Substitutions in an antibody Fv modelled against a DUF370 protein

Target, a DUF370 domain-containing protein from a Candidatus Aminicenantes bacterium: MDTVNIGYNNSVMLERIVAVINAEGNAARKLRTAAYSKYKLVEATKGKKTRSMIVMDSGHLVLSILTCETLNERIKRADEIIQVVEPEKVTVNINGINHEI

Starting Fv: VH: DVQLQESGPSLVKPSQTLSLTCSVTGDSIDGQIWSWIRKFPGNRLEYMGYVFIAGFSYYNPSLKSRISITRDTSKNQYYLDLNSVTTEDTATYYCANYSLDYWGQGTLVTVSA VL: DIVLTQSPATLSVTPGNSVSLSCRASQSVRRSLHWYQQKSHESPRLLIKFASERESGIPSRFSGSGSGTDFTLSINSVETEDFGMYFCQQSKTGPYTFGGGTKLEIK

Here is the predicted structure of the unmutated complex.
């Protein structure tokens, strides 16, 4: 079963990743707050700056010190022949309109 | 155990908005990812999109700006809105969790004048 | 989009015999390939997830194999309750897609 290292010898299962999201901005902060309130936030940062967030198919939001670029490179390398879910983009729907964040 | 059930109109006129509700029992919808799928006449299935916490969602590019998937945690429901429908949107619509291991019964929606 | 091609379109079998259903992806989906059964007037039922992991409650006569682009659903000793449609679905790359289905029918 393939894994992706997300910093500090923590790993996530490649097949269970839903999205990789940039940690900056108001939308990202709202995601973290909501995940925290539902006991679904996993902090794999050892208190250092969060640079990316990984949505897992369980509904967990896993925080990483790695940039989206670094995570996407690791996903691509672990998965040489497999395309990854759209890197560095998060689509949200507001008033029936999809937005990238 | 988790149960899902679709509800809404069975007939919608072209150019109108198709609006469906999925009622979830047996677990809270908050903190989980919830999907809509449709099956066209002729057995073609299409994944429409999902909704997650804080308004985070994903939509199939084939539906672009026509689709909205939203939720109301106080009612334990999530919703599909599909704008500007045509007869090509005639299908059986299913709600399901993200992993697609729990499905609703499906509801047939016909788009006709 | 990743196209999933299922073959054969229709498979006629006498109960008690074994069958294999094929799903071929237009590009690798690794092991992110799932199998569903749908009987008339029912919703789809997950059988196999991630190519080979049988869902809880699914009879052991169902098994899945393959990775990358070529996948097989095997049904050993088909029972009358097994007749219906079978779909594969990939979750590797959005948009997620389904195969066109294989109809399993009584010979």
């Amino acid at each position: 079963m393939d894994t992706v290292n997300i910093g500090y010898n923590n790993s996530v299962m490649l097949e269970r990743i839903v999205a990789v999201i940039n940690a900056e901005g108001n939308a990202a902060r709202k995601l973290r707050t909501a995940a925290y309130s539902k006991y679904k936030l996993v902090e794999a940062t050892k208190g250092k700056k969060t640079r990316s967030m990984i949505v897992m198919d369980s509904g967990h939001l896993v925080l990483s010190i790695l940039t989206c670029e670094t995570l996407n490179e690791r996903i691509k390398r672990a998965d040489e022949i497999i395309q990854v879910v759209e890197p560095e983009k998060v689509t949200v729907n507001i008033n029936g309109i999809n937005h990238e964040i | 155990d988790v149960q899902l059930q679709e509800s809404g109109p069975s007939l919608v006129k072209p150019s109108q908005t198709l609006s469906l509700t999925c009622s979830v029992t047996g677990d809270s919808i908050d903190g989980q990812i919830w999907s809509w799928i449709r099956k066209f006449p002729g057995n073609r299935l299409e994944y429409m999109g999902y909704v997650f916490i804080a308004g985070f969602s994903y939509y199939n590019p084939s539906l672009k700006s026509r689709i909205s998937i939203t939720r109301d945690t106080s009612k334990n429901q999530y919703y599909l809105d599909l704008n500007s429908v045509t007869t090509e949107d005639t299908a059986t619509y299913y709600c399901a969790n993200y992993s697609l291991d729990y499905w609703g019964q499906g509801t047939l929606v016909t788009v006709s004048a | 989009d990743i196209v999933l091609t299922q073959s054969p379109a229709t498979l006629s079998v006498t109960p008690g015999n074994s069958v294999s259903l094929s799903c071929r992806a237009s590009q690798s989906v690794r092991r992110s390939l799932h199998w569903y059964q749908q009987k008339s007037h029912e919703s789809p039922r997950l059988l196999i997830k991630f190519a080979s992991e049988r869902e809880s409650g699914i009879p052991s006569r169902f098994s899945g194999s393959g990775s990358g682009t070529d996948f097989t659903l095997s049904i050993n000793s088909v029972e009358t309750e097994d007749f219906g449609m079978y779909f594969c679905q990939q979750s590797k790359t959005g948009p997620y897609t389904f195969g066109g289905g294989t109809k399993l029918e009584i010979k």

The site had a nonpolar patch of target Val18, Ala19, Ile21, Leu31, Ala34, Ala35 and Val55, with charged residues nearby, including Lys38, Lys40, Asp2, Asp57 and Asp79. The heavy chain (HC) covered the patch, mainly with CDR-H2, while the light chain (LC) met Glu15, Arg16, Asp2 and Asp79. Binder residues carry HC or LC and are numbered sequentially along each chain; all others belong to the target.

Every structure and binding outcome here was computed from modelled complexes, and none was measured. Each variant was made from, and compared with, the template, meaning the best design up to that point.

Variant 1 combined HC I33L and LC G94L. HC Ile33, in CDR-H1, had rested against target Val18 and Gly59, while LC Gly94, in CDR-L3, had no persistent contact. Predicted binding was enhanced, and the variant became the template. HC Leu33 lay against Asp57 instead, and LC Leu94 stayed off the target. Leucine branches farther from the backbone than isoleucine and may have fitted better, but neither substitution could be credited alone.

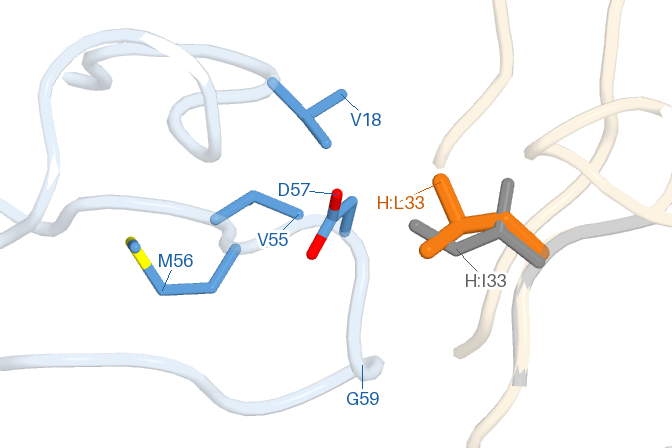
HC I33L near target Val18, Asp57 and Gly59, with the old side chain gray, the new one orange and target residues blue. Only one of the repeated predictions is pictured each time, with dashes for its possible hydrogen bonds; only those that persist from model to model count as bonds in the text.

Variant 2 carried HC L33F and HC G55A. HC Leu33 had touched Asp57; HC Gly55, in CDR-H2, had no regular partner. Given these substitutions, the binder was expected to bind far worse. No reliable complex emerged, so new contacts could not be read. The ring may have been too bulky, or the loop may have needed glycine's flexibility.

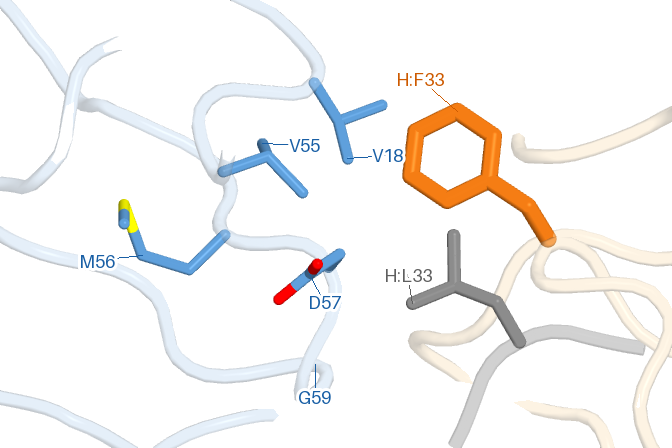
HC L33F near target Val18, Asp57 and Gly59.

Variant 3 paired HC L33V, again at the Asp57 contact, with LC R31K, at a CDR-L1 position with no lasting contact. Swapped into the template, they severely impaired predicted binding. The model could not place the binder with confidence. Valine may have fallen short of Asp57, though the lysine could also have contributed.

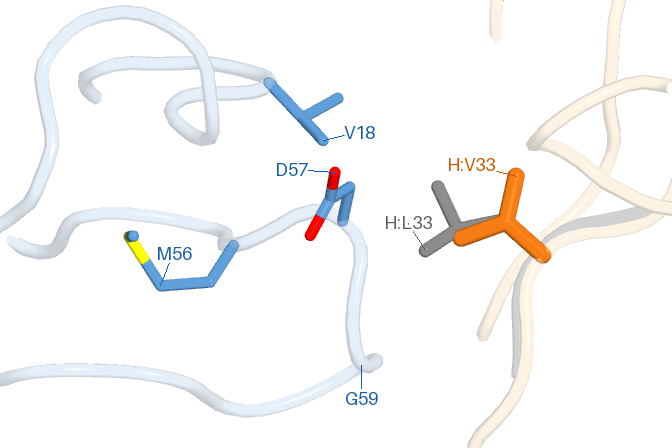
HC L33V, overlaid on the template's pose, near target Val18 and Asp57.

Variant 4 introduced HC L33G and LC S28R, replacing residues that had touched Asp57 and Gln83, respectively. Its predicted affinity was lower than the template's. HC Gly33 lost touch with the target, and LC Arg28 only grazed Asp79. The binder moved: HC Phe52 traded Leu31 for Val18, HC Tyr50 left Val18, and HC Ile53 left Ala34. HC Leu33 may have helped seat the binder, although size alone could not explain why the glycine variant suffered less than the valine one.

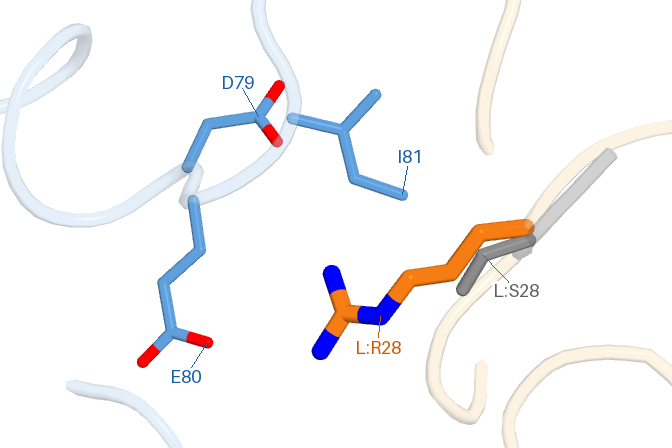
LC S28R near target Asp79, Glu80 and Ile81, with the template overlaid on the new pose.

Variant 5 made HC I53R and HC A54D in CDR-H2. HC Ile53 had covered Leu31, Ala34 and Ala35 on a target helix, and HC Ala54 had met Lys30 and Leu31. The pair left the predicted hold far looser, with no dependable binding arrangement. Burying charged groups against this largely nonpolar face probably cost too much in lost hydration.

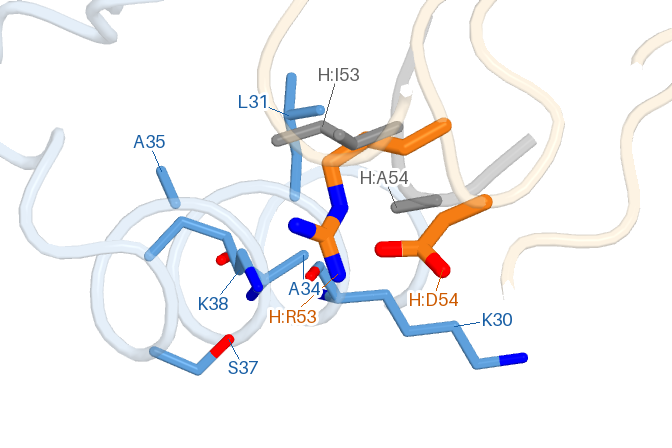
HC I53R and A54D, overlaid on the template's pose, near target Lys30, Leu31, Ala34 and Ala35.

Variant 6 examined HC A54G and HC F56L. HC Ala54 had touched Lys30 and Leu31, and the HC Phe56 ring had spanned Ala19, Ile21 and Leu31. Predicted binding was greatly diminished, and the binder's placement became uncertain. Both substitutions trimmed nonpolar surface beside target Leu31, which may have left the patch poorly covered.

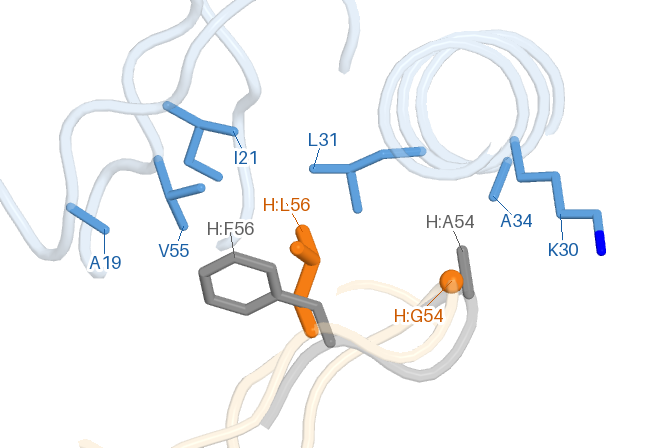
HC F56L and A54G, overlaid on the template's pose, near target Ala19, Ile21, Lys30 and Leu31.

Variant 7 joined HC I53F to HC A54D, where the old side chains had lain along the helix from Lys30 to Ala35. So altered, the binder was predicted to bind much more weakly, and no trustworthy complex was obtained. Keeping HC position 53 nonpolar did not rescue the aspartate design. The charge beside Leu31, the larger ring, or both could have been responsible.

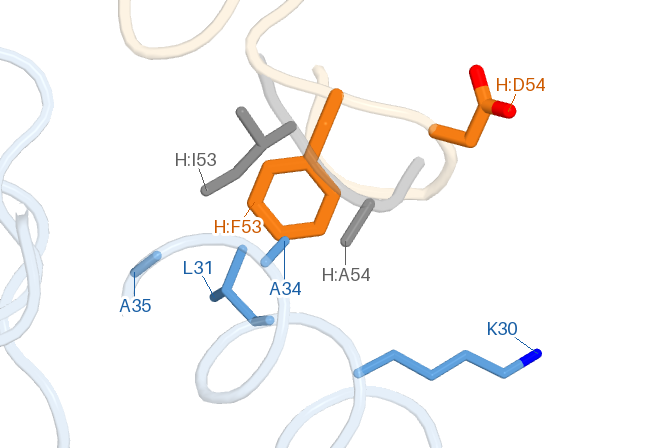
HC I53F and A54D, overlaid on the template's pose, near target Lys30, Leu31, Ala34 and Ala35.

Variant 8 combined HC Y50D with HC I53F. In CDR-H2, HC Tyr50 had leaned on Val18, and HC Ile53 on Leu31, Ala34 and Ala35. In the template, these changes sharply impaired computed binding, again leaving the arrangement unresolved. Aspartate was probably a poor partner for valine. Phenylalanine had now appeared in two losing variants, but always alongside a new charge.

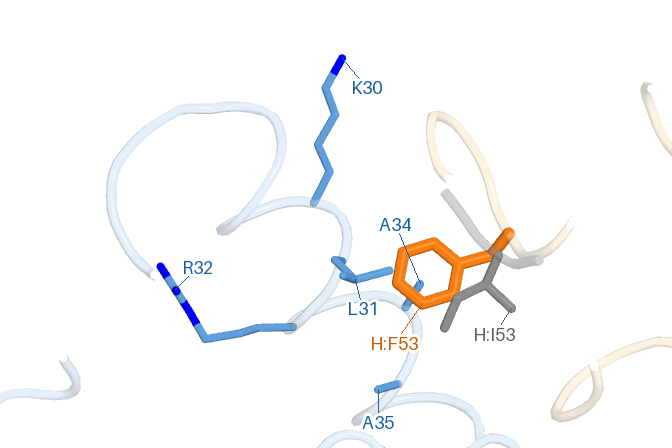
HC I53F, overlaid on the template's pose, near target Leu31, Ala34 and Ala35.

Variant 9 carried HC S57K in CDR-H2 and LC Y96H in CDR-L3, where neither old residue had engaged the target consistently. Its modelled affinity was higher, and it became the template, retaining HC I33L and LC G94L. Neither new side chain engaged the target either, so the contacts did not explain the gain. An indirect effect on loop shape was possible.

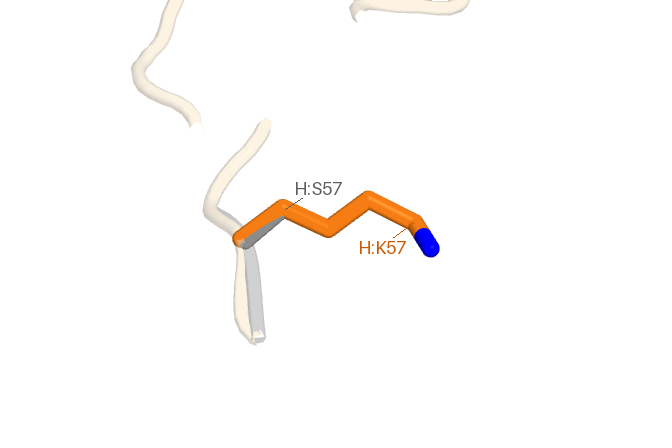
HC S57K, with no target residue close enough to be drawn.

Variant 10 introduced HC G55I and LC T93Q, the latter in CDR-L3; neither position had a stable target partner. They left the predicted hold looser. HC Ile55 brushed Ala27 and LC Gln93 remained free, while HC Ala54 lost Leu31 and HC Phe56 lost Ala19. A branched residue in place of glycine may have distorted the loop and displaced its neighbours.

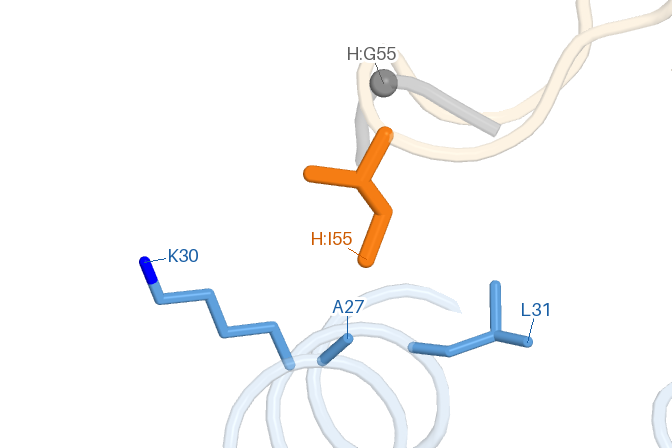
HC G55I near target Ala27, Lys30 and Leu31, with the template overlaid on the new pose.

Variant 11 examined HC G55I with HC Y58F, both at CDR-H2 positions lacking regular contacts. Predicted binding was diminished. HC Ile55 settled against Ala27, and HC Phe58 stayed clear of the target, but HC Ala54 lost Lys30 and Leu31. Both isoleucine variants had thus pulled HC Ala54 off Leu31, suggesting that glycine served the loop's shape.

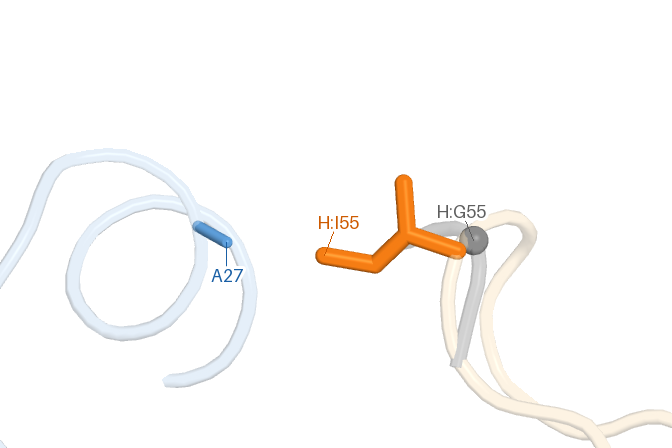
HC G55I beside target Ala27.

Variant 12 paired HC F56L with LC T93Q. In this template HC Phe56 had reached Ala19, Ile21, Leu31 and Val55, while LC Thr93 had no partner. Given the pair, the binder was expected to bind worse. HC Leu56 kept only Ile21, and LC Gln93 added no contact. Leucine apparently could not span the patch as the flat ring had, consistent with variant 6.

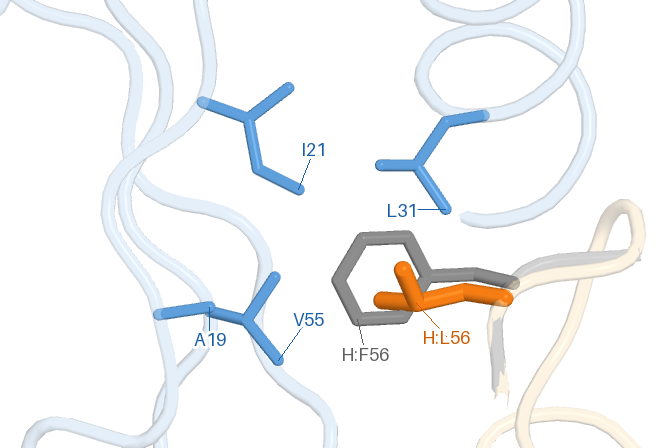
HC F56L near target Ala19, Ile21, Leu31 and Val55.

Variant 13 made HC Y50W and HC F52L in CDR-H2. HC Tyr50 had touched Val18, and HC Phe52 had sat against Leu31, Val55 and Gly59. Swapped in, they badly impaired predicted binding. HC Trp50 found no lasting partner, and HC Leu52 lost Gly59. The binder repositioned, with HC Asp27 gaining a salt bridge to Lys38, HC Ser28 a backbone hydrogen bond to it, and HC Asp30 moving from Lys38 to Ala34. HC Gly31 lost Lys40, and HC Leu33 lost Asp57. The original rings' shapes seemed to matter more than the new polar links.

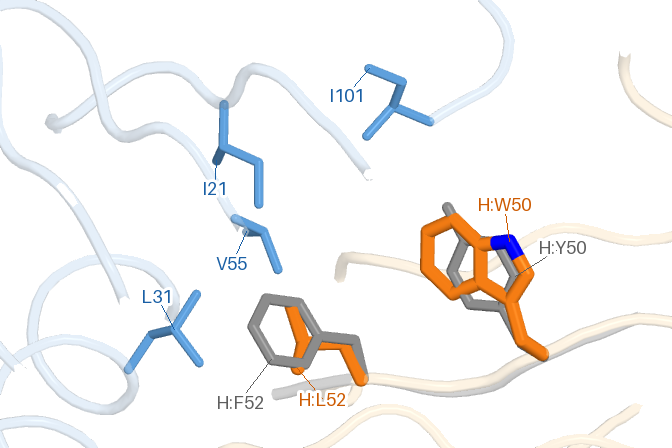
HC F52L and Y50W near target Ile21, Leu31 and Val55, with the template overlaid on the new pose.

Variant 14 combined HC G31L in CDR-H1 with HC Y98V in CDR-H3. HC Gly31 had formed a backbone hydrogen bond with Lys40, and HC Tyr98 had touched Val18 and Asp57. Predicted affinity was far lower. HC Leu31 kept the bond and lay against Lys38 and Lys40, while HC Val98 retained only Asp57. Uncovering Val18 was a plausible cause, though the leucine could not be excluded.

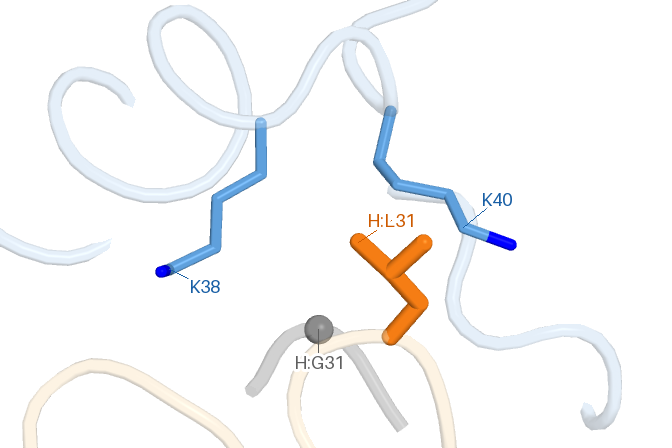
HC G31L near target Lys38 and Lys40.

Variant 15 carried HC F52Q and LC S32R. HC Phe52 had covered Leu31, Val55 and Gly59, while LC Ser32, in CDR-L1, had skimmed Glu15. These left the modelled hold much looser, and no convincing complex formed. A polar amide probably suited the nonpolar patch poorly, and the long arginine may have crowded the interface.

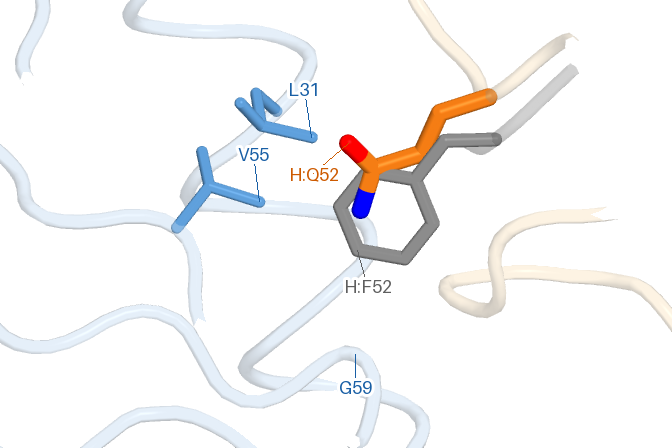
HC F52Q near target Leu31, Val55 and Gly59.

Variant 16 examined HC G31D and LC S32A, at the backbone link to Lys40 and the faint contact with Glu15. Predicted binding was essentially unaffected, and the template was kept. HC Asp31 preserved the link, touched both target lysines and formed a salt bridge with Lys40; LC Ala32 still grazed Glu15. HC Ile53 gained Lys38, but HC Arg71 also came near that like charge. Repulsion and the cost of shedding water may have offset the salt bridge.

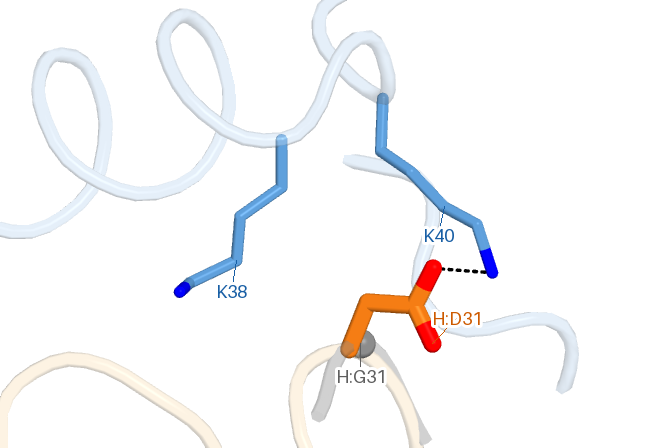
HC G31D near target Lys38 and Lys40, with the template overlaid on the new pose.

Variant 17 introduced HC D30Y and HC G31Q in CDR-H1, where the old residues had rested on Lys38 and bonded to Lys40, respectively. With these, the binder was predicted to bind far worse. HC Tyr30 touched Ala34 and Lys38. HC Gln31 spread over Ala34, Ala35 and both lysines, keeping the Lys40 bond and adding one to the Gly59 backbone. However, the binder was displaced: HC Ile53 lost Ala35, and HC Phe56 lost Leu31 and Val55. The added bulk may have levered CDR-H2 away.

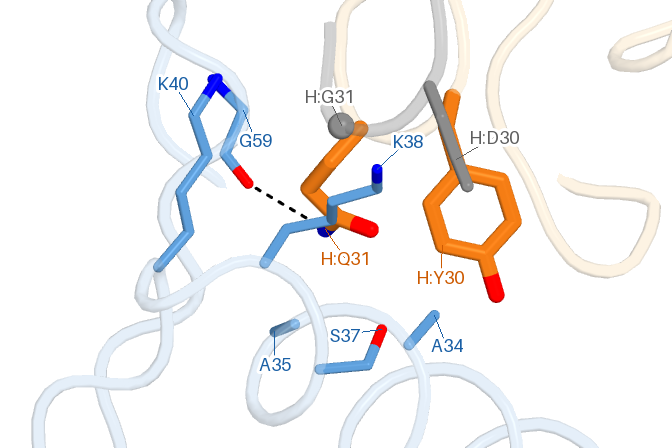
HC G31Q and D30Y near target Ala34, Ala35, Lys38, Lys40 and Gly59.

Variant 18 paired HC G31Q with LC S32K, replacing the glycine bonded to Lys40 and the serine near Glu15. In the template, they impaired predicted binding. HC Gln31 kept its backbone link and added hydrogen bonds to Lys40 and the Lys38 backbone. LC Lys32 lay against Glu15 and bonded to its backbone. These gains did not explain the decline; restraining long, hydrated side chains may have cost more than it returned.

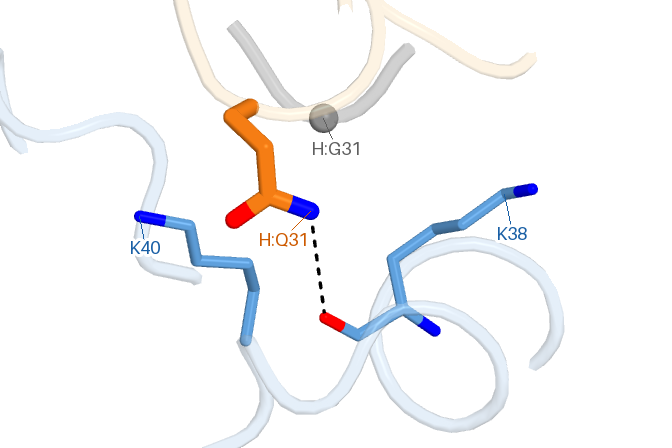
HC G31Q near target Lys38 and Lys40.

The best design overall was variant 9, carrying HC I33L, HC S57K, LC G94L and LC Y96H. Its interface was modelled with confidence, and it was predicted to bind far better than the starting Fv.

Final Fv: VH: DVQLQESGPSLVKPSQTLSLTCSVTGDSIDGQLWSWIRKFPGNRLEYMGYVFIAGFKYYNPSLKSRISITRDTSKNQYYLDLNSVTTEDTATYYCANYSLDYWGQGTLVTVSA VL: DIVLTQSPATLSVTPGNSVSLSCRASQSVRRSLHWYQQKSHESPRLLIKFASERESGIPSRFSGSGSGTDFTLSINSVETEDFGMYFCQQSKTLPHTFGGGTKLEIK

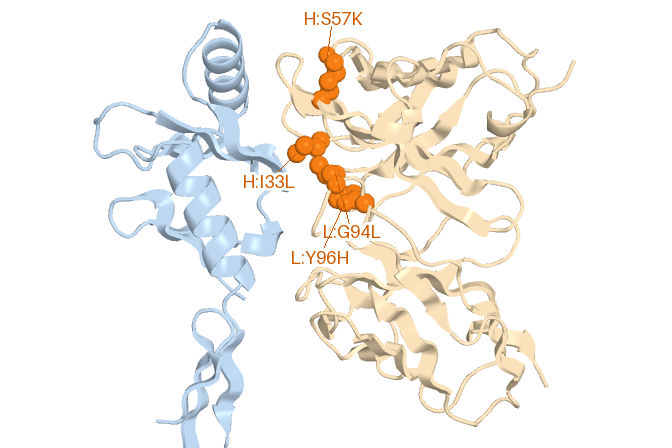
The final complex, with the target pale blue, the binder pale orange and side chains differing from the start as orange spheres.

With substitutions tested only in pairs, preferences at single positions remained inferences. The predictions favored a close nonpolar fit around target Leu31: aromatic HC Phe52 and Phe56 reaching Val55, aliphatic HC Ile53 and small HC Ala54 along the helix, and flexible HC Gly55 between them in the loop. They also favored HC Tyr50 and Tyr98 on Val18, and medium-sized HC Leu33 against Asp57.

At the edge, HC Asp30 met Lys38, and the Lys40 backbone link was served by HC Gly31, with aspartate apparently tolerated. Small residues suited LC position 32. LC Arg30 formed salt bridges with Asp2 and Asp79, LC Lys92 paired with Asp79, and LC Phe50 covered Glu15 and Arg16, though these were never varied. The predictions argued against putting charged or polar groups on the nonpolar patch, shrinking its aromatic partners, or adding peripheral bulk whose new contacts came at the expense of the CDR-H2 fit.